Interviewer: The target is a DUF2958 domain-containing protein from Spirochaetota, and the binder is a nanobody. Residues are numbered sequentially along each chain as shown.
Target: MILLPLEIEEQIPLLYSTENYKPENVSVIIKYFYPCGSATWYVTEYSPADKLFFGFAELLRGEGELGYFSLAELSNFKDKYGIGIERDVNFSGCLLQVILNGKRP
Starting nanobody: EVQLVESGGGLVQAGGFLRLSCELRGSSLSGYGMAWFRQAPGKEREFVAGMGLTTEYAEFVKGRFTISRDNAKSTVYLQMSSLKPEDTAIYFCARQRAGSLSTDESGFKYWGRGTQVTVSS
All structures and binding effects discussed here are a model's computations, not laboratory measurements. Step 1 is S28N. What does S28 do before the change?

Designer: S28 sits in CDR1 and makes only marginal contact with the target's E63. The mutation is predicted to be neutral, so the starting design stays the incumbent, meaning the best design so far. N28 makes the same slight contact, while the binder's L101 additionally reaches the target's E73. Swapping one small polar residue for another at the rim probably changes too little to matter.

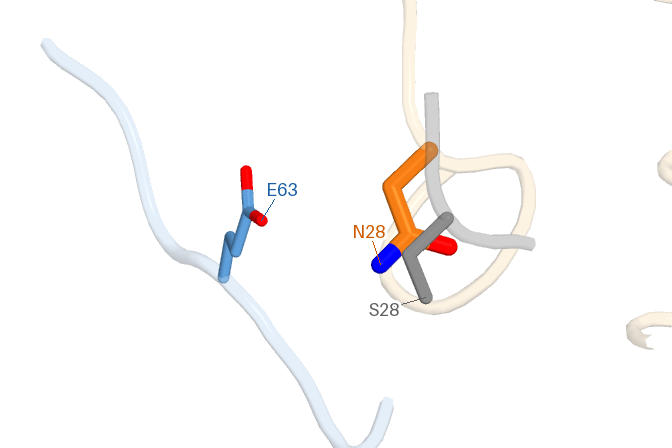
Close-up of S28N, with the old side chain in gray, the new one in orange and the target's E63 in blue. Only one of the repeated predictions is pictured each time, with dashes for its possible hydrogen bonds; the description keeps to bonds found in a majority of the models.

Interviewer: Step 2 combines S28T + A98V + S102L. What do those positions touch?

Designer: S28 is still at the edge of E63. In CDR3, A98 rests against the target's E65, and S102 lightly touches E73. Together the mutations are predicted to diminish binding, and the starting sequence remains the incumbent. The modelled pose is too uncertain to show what the new residues touch. One possible factor is S102L, which puts a greasy side chain near an acidic one, but the three changes can't be separated.

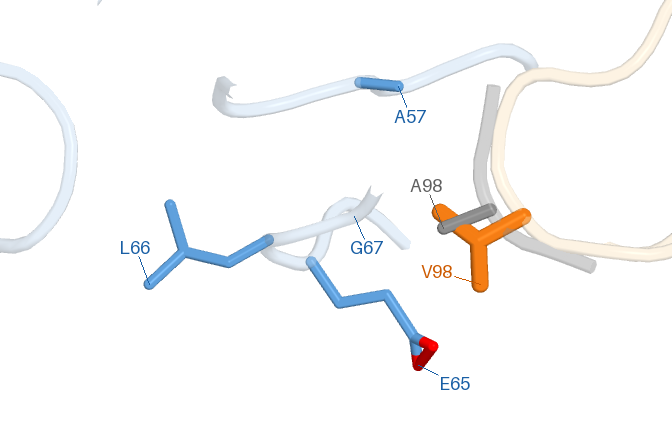
Close-up of A98V, with the target's A57, E65, L66 and G67.

Interviewer: Step 3 is S30T + Y32F + L101P, again on the starting design.

Designer: In CDR1, S30 grazes E63 and Y32 lies against E65. L101, in CDR3, sits among the target's W41, L74, F77 and I85. This combination is predicted to boost binding, so T30, F32 and P101 are carried forward in a new incumbent. F32 keeps its contact with E65. P101 gives up W41 but meets E73, L74, F77 and I85, while the binder's L53 now reaches W41 and A39. G31 also gains a backbone-to-backbone hydrogen bond with L60. The likely benefit is a better-filled hydrophobic surface, though no single mutation can claim it.

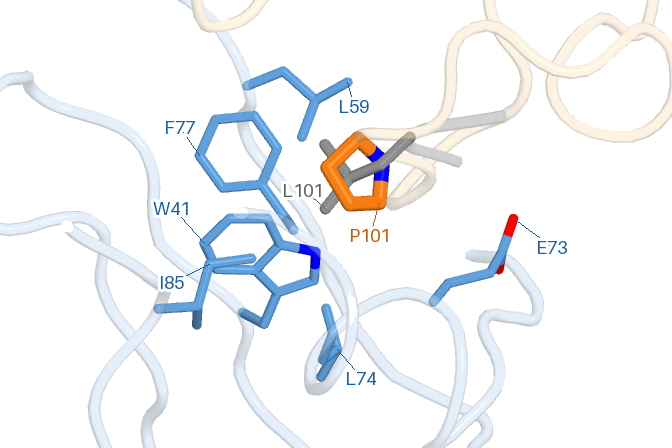
Close-up of L101P, with the target's W41, L59, E73, L74, F77 and I85.

Interviewer: Step 4 puts G31D + F32Y + T54N + R95F on that incumbent.

Designer: G31 holds the backbone hydrogen bond with L60, and F32 packs against E65. T54, in CDR2, now leans on the target's Y34, and R95, in CDR3, forms a salt bridge with E65. The set is predicted to be strongly deleterious, and the incumbent is unchanged. No trustworthy new contacts can be read from the model. Charge offers a plausible explanation: the set adds an acid and removes an arginine beside an acidic stretch of the target. The share of each mutation stays unknown.

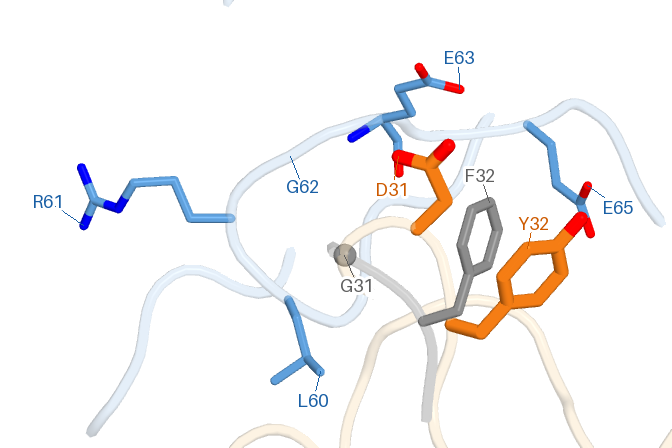
Close-up of G31D and F32Y, with the target's L60, R61, G62, E63 and E65.

Interviewer: Step 5 is a single mutation, T54I. What is T54 doing?

Designer: It contacts Y34 from CDR2. Replacing it is predicted to be beneficial, and because I54 is the only change, the gain belongs to it. I54 joins the incumbent. The new side chain packs on F77 and D79. A larger, greasier residue probably suits the aromatic F77 better than threonine does.

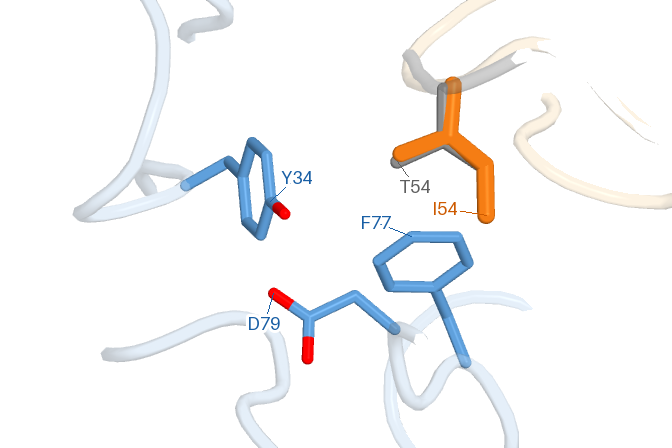
Close-up of T54I, with the target's Y34, F77 and D79.

Interviewer: Step 6 is S28T + G31L + F32Y + P101L, so two positions return to their starting residues.

Designer: S28 touches E63 marginally, G31 bonds to L60 through its backbone, F32 packs on E63 and E65, and P101 covers E73, L74, F77 and I85. The group is predicted to diminish binding greatly, leaving the incumbent in place. L101 does regain W41 and adds a backbone hydrogen bond to E73, while Y32 shifts to L59 and L60. But G31's bond disappears, and the binder's R97 loses both its salt bridge with E73 and its hydrogen bond to the backbone of Y68. Losing that charge pairing is a likely cause, whichever mutation triggers it.

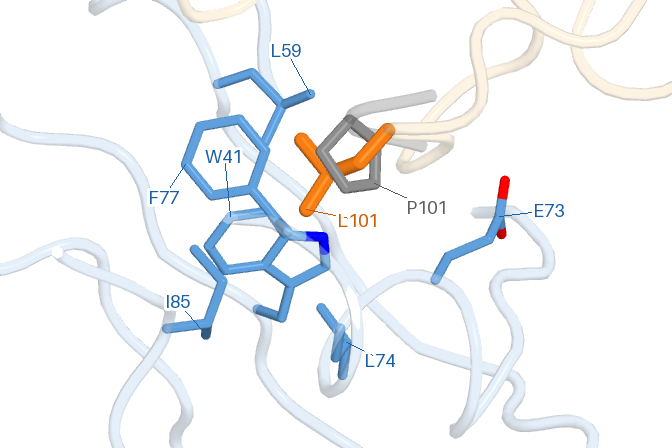
Close-up of P101L, with the target's W41, L59, E73, L74, F77 and I85.

Interviewer: Step 7 tests G31V alone.

Designer: G31 contributes its backbone hydrogen bond with L60. Valine there is predicted to diminish binding, so G31 stays in the incumbent. V31 makes no lasting contact. T30 picks up a hydrogen bond to E63, but F32 drops E65 for L59, and A98 loses a backbone hydrogen bond to E65. The added bulk probably disturbs how this loop sits, and the new contacts don't make up for it.

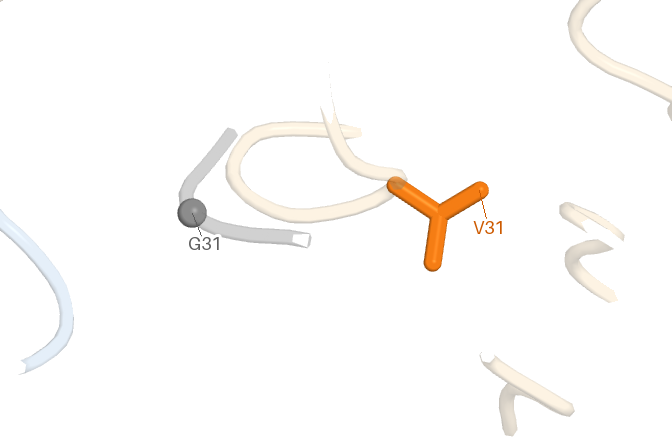
Close-up of G31V, where no target residue is close enough to be drawn.

Interviewer: Step 8 is S28F + F32M + R95L.

Designer: S28 is at the fringe of E63, F32 packs on E63 and E65, and R95 bridges to E65. The predicted effect is heavily deleterious, and the incumbent stands. The pose is too unsure to reveal replacement contacts. Leucine cannot form a salt bridge, so losing R95's charge may contribute, but the other two mutations could matter as well.

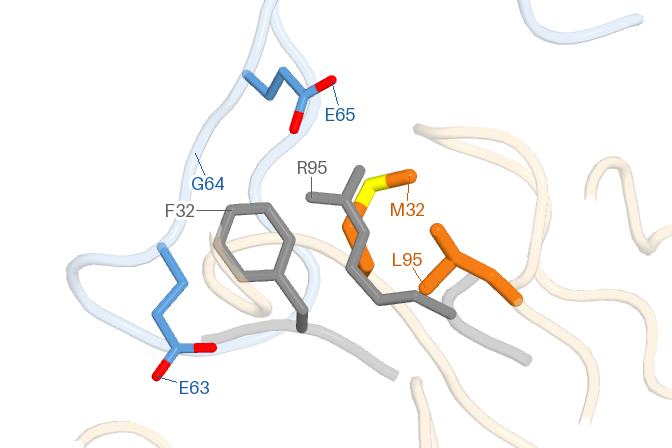
Close-up of F32M and R95L, with the target's E63, G64 and E65.

Interviewer: Step 9 is G31D + F32I + R95K. Lysine at least keeps the positive charge.

Designer: The old contacts are the same: G31 with L60, F32 with E63 and E65, and R95 with E65. Even so, the trio is predicted to be severely deleterious, and none of it is kept. I32 moves to L59 and L60, while D31 and K95 find no stable partner. A98 also loses its backbone hydrogen bond to E65. Binder contacts around that glutamate thin out, which probably hurts, and a positive charge at 95 is evidently not enough to rescue this combination.

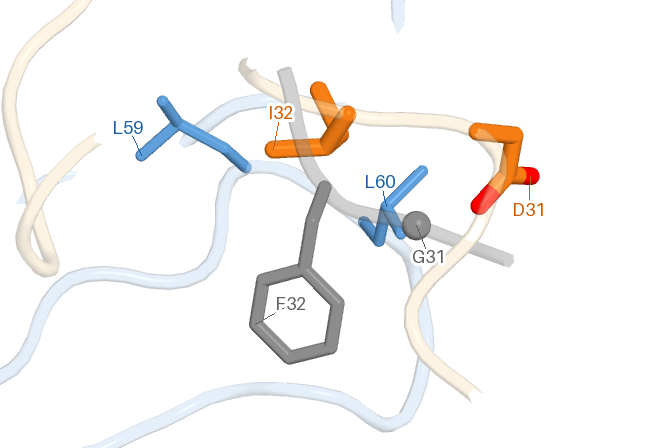
Close-up of F32I and G31D, with the target's L59 and L60.

Interviewer: Step 10 is L29S + G31I + G52I + Q96I. What is at stake?

Designer: L29, in CDR1, has no steady target contact. G31 has its bond with L60, G52 in CDR2 just brushes L60, and Q96 in CDR3 packs on L59. Together they are predicted to boost binding, and S29, I31, I52 and I96 all enter the incumbent. I96 still packs on L59, where a greasy side chain is a natural match. Yet I31 loses the same backbone bond that G31V lost, and I52 makes no steady contact. T30 gains contact with E63, and F32 trades E65 for L60. The contacts don't fully account for the improvement, nor do they show which mutation drives it.

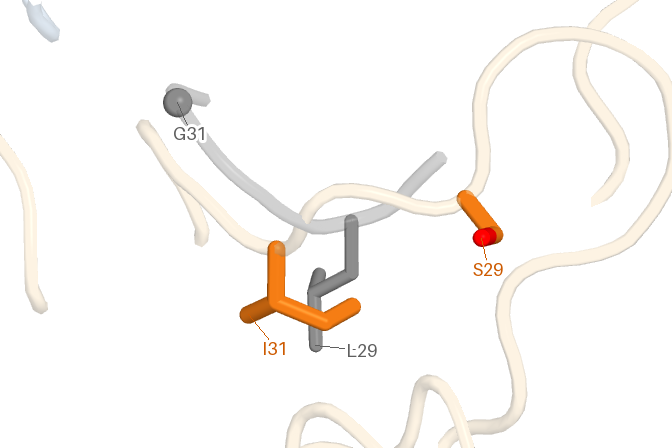
Close-up of G31I and L29S, where no target residue is close enough to be drawn.

Interviewer: Step 11 is G99T, on its own.

Designer: G99, in CDR3, makes a backbone hydrogen bond to W41. Threonine is predicted to be strongly deleterious, so glycine stays. On paper T99 gains: it keeps the bond to W41, packs on A57, G67 and F69, and hydrogen-bonds to the backbone of Y68. Elsewhere, however, T30 loses E63, L53 loses W41 and P101 loses L74. A side chain where there was none probably forces neighbors out of place, and more contacts at one position don't guarantee a better interface.

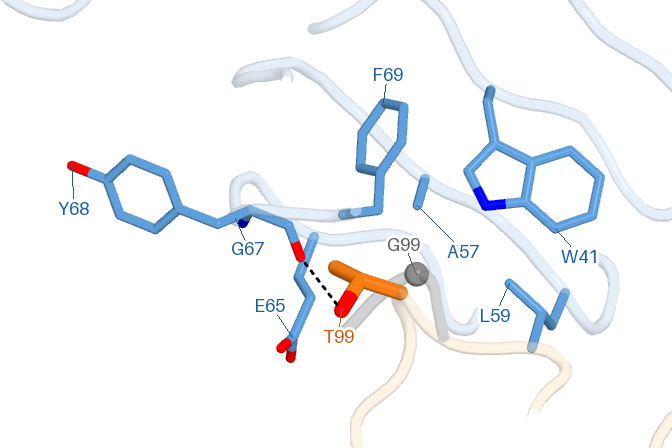
Close-up of G99T, with the target's W41, A57, L59, E65, G67, Y68 and F69.

Interviewer: Step 12 is S28K + G99I + S102K.

Designer: S28 now has no steady contact, G99 bonds to W41 through its backbone, and S102 touches E73 lightly. The prediction is a large drop in binding, and the incumbent holds. No dependable contacts emerge for the new residues. The lysines could in principle attract nearby acids, but G99I again adds bulk where threonine alone fared badly, so it is a reasonable suspect.

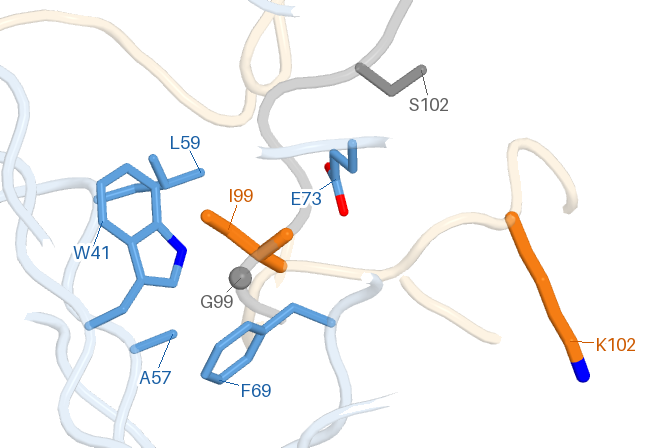
Close-up of G99I and S102K, with the target's W41, A57, L59, F69 and E73.

Interviewer: Step 13 returns to position 28 with S28T alone.

Designer: In this incumbent S28 has no steady target contact. The mutation is predicted to make essentially no difference, and S28 is retained. T28 has no steady contact either, which fits a small polar swap at a spot that does little for the interface.

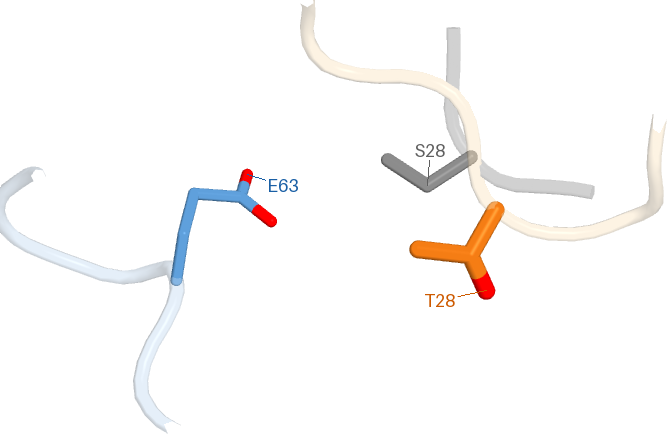
Close-up of S28T, with the target's E63.

Interviewer: Step 14 is A98L + P101I + S106N, all in CDR3.

Designer: A98 packs on E65, P101 on E73, L74, F77 and I85, and S106 slightly touches E73. This set is predicted to be markedly deleterious, and the incumbent remains. L98 still meets E65, and I101 even adds W41 and L59, while N106 loses its weak contact. The contacts listed don't explain so large a loss. Crowding from the bulkier L98 is possible, but unproven.

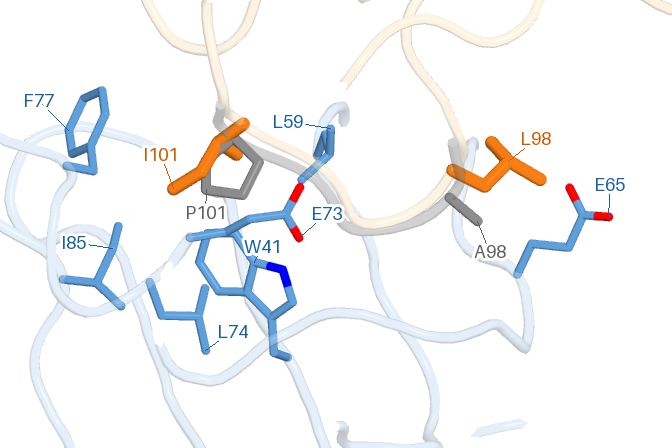
Close-up of P101I and A98L, with the target's W41, L59, E65, E73, L74, F77 and I85.

Interviewer: Step 15 is F32N + L53M + I54V + R97V.

Designer: These are busy positions. F32 packs on L60 and E63, L53 on Y34, W41, L59 and F77, and I54 on Y34, F77 and D79. R97 hydrogen-bonds to the backbone of Y68 and forms a salt bridge with E73. The set is predicted to diminish binding severely, so all four original residues stay. The model gives no reliable new contacts. Valine cannot replace arginine's charge, and asparagine lacks phenylalanine's aromatic ring; either loss may matter, but the step can't divide the blame.

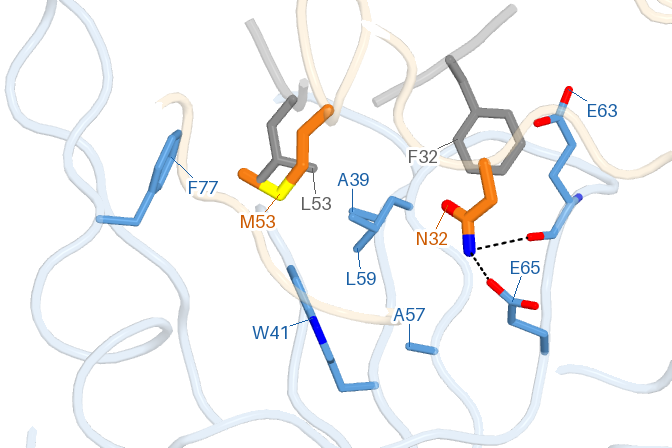
Close-up of L53M and F32N, with the target's A39, W41, A57, L59, E63, E65 and F77.

Interviewer: Step 16 is D104E, one acid for another.

Designer: D104 lies in CDR3 without a steady target contact. Lengthening it to glutamate is predicted to be beneficial, and E104 is carried into the incumbent. E104 has no steady target contact either, so the contacts leave this gain unexplained. The charge is the same; only the side chain is longer.

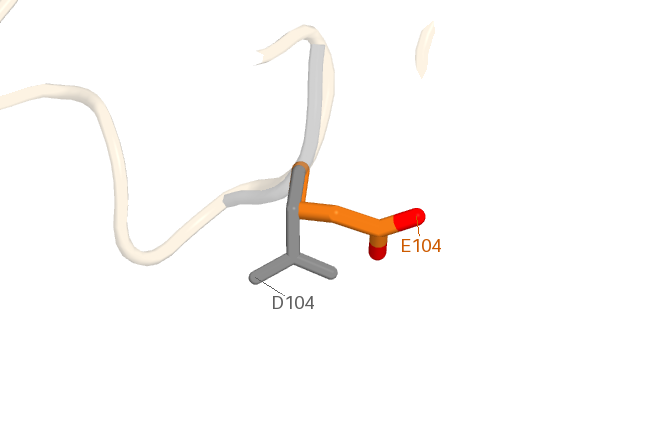
Close-up of D104E, where no target residue is close enough to be drawn.

Interviewer: Step 17 is I54H + A98S + P101N.

Designer: I54 packs on Y34, F77 and D79, A98 on E65, and P101 on W41, E73, L74, F77 and I85. The three together are predicted to be highly deleterious, and the incumbent keeps its residues. The new side chains have no pose worth interpreting. All three mutations bring in more polar residues, two of them against a largely hydrophobic surface, which is a likely reason for the loss.

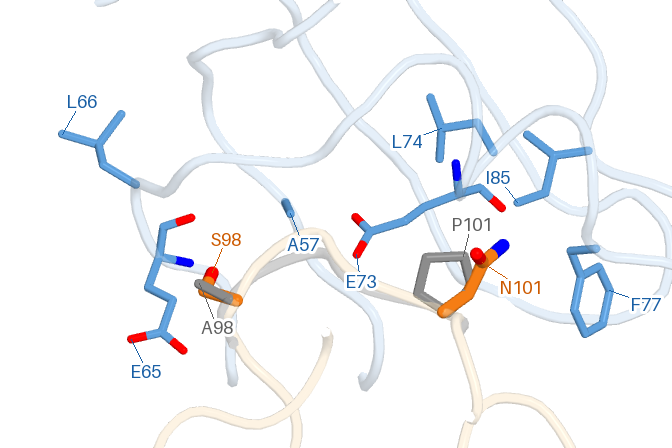
Close-up of A98S and P101N, with the target's A57, E65, L66, E73, L74, F77 and I85.

Interviewer: Which design is the overall best, and how does it compare with the start?

Designer: It is the incumbent from step 16, carrying L29S + S30T + G31I + Y32F + G52I + T54I + Q96I + L101P + D104E. It is predicted to bind far better than the starting nanobody.
Final design: EVQLVESGGGLVQAGGFLRLSCELRGSSSTIFGMAWFRQAPGKEREFVAGMILITEYAEFVKGRFTISRDNAKSTVYLQMSSLKPEDTAIYFCARIRAGSPSTEESGFKYWGRGTQVTVSS

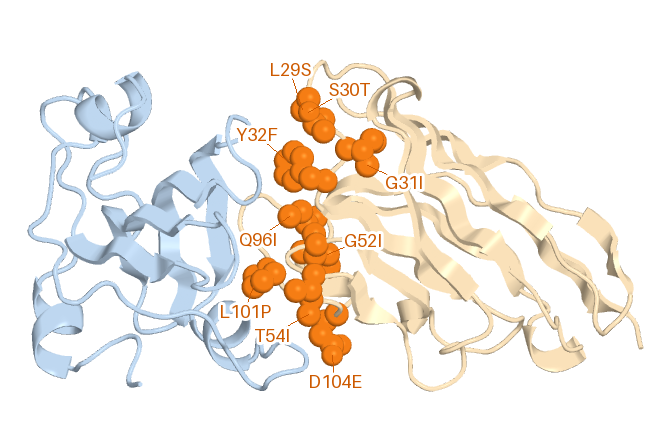
The whole final complex, with the target in pale blue, the binder in pale orange and the side chains that differ from the start as orange spheres.

Interviewer: What does this target want from a binder?

Designer: The predictions favor greasy side chains over the target's hydrophobic surface, with positive charge and hydrogen bonds for its acids. In CDR2, L53 and I54 cover Y34 and F77. Isoleucine at 54 has the clearest support, since it was tested alone; asparagine, valine and histidine there appear only in losing combinations. In CDR3, P101 sits among W41, E73, L74, F77 and I85. Leucine, isoleucine and asparagine at 101 all come in poor sets, so proline looks favorable without being isolated.

Interviewer: And the charged and tight spots?

Designer: R97 pairs with E73, and S100 hydrogen-bonds to it, so both are worth keeping. R95 deserves caution: every set replacing it does badly, though its bridge to E65 is not among the final design's listed contacts. G99 should stay glycine, because threonine alone is predicted to be very harmful. A98 is best left small and nonpolar, though its replacements were never tested alone.

Interviewer: What about CDR1?

Designer: Phenylalanine at 32 is favored, but only from combinations. At 31, valine alone hurts while isoleucine belongs to a winning set, so context matters; aspartate appears only in poor sets and is a risk near the target's acids. Position 28 tolerates small polar swaps and offers little to gain. Finally, D104E is a reminder that a predicted improvement can come from a residue that doesn't touch the target, and that a contact list doesn't explain everything.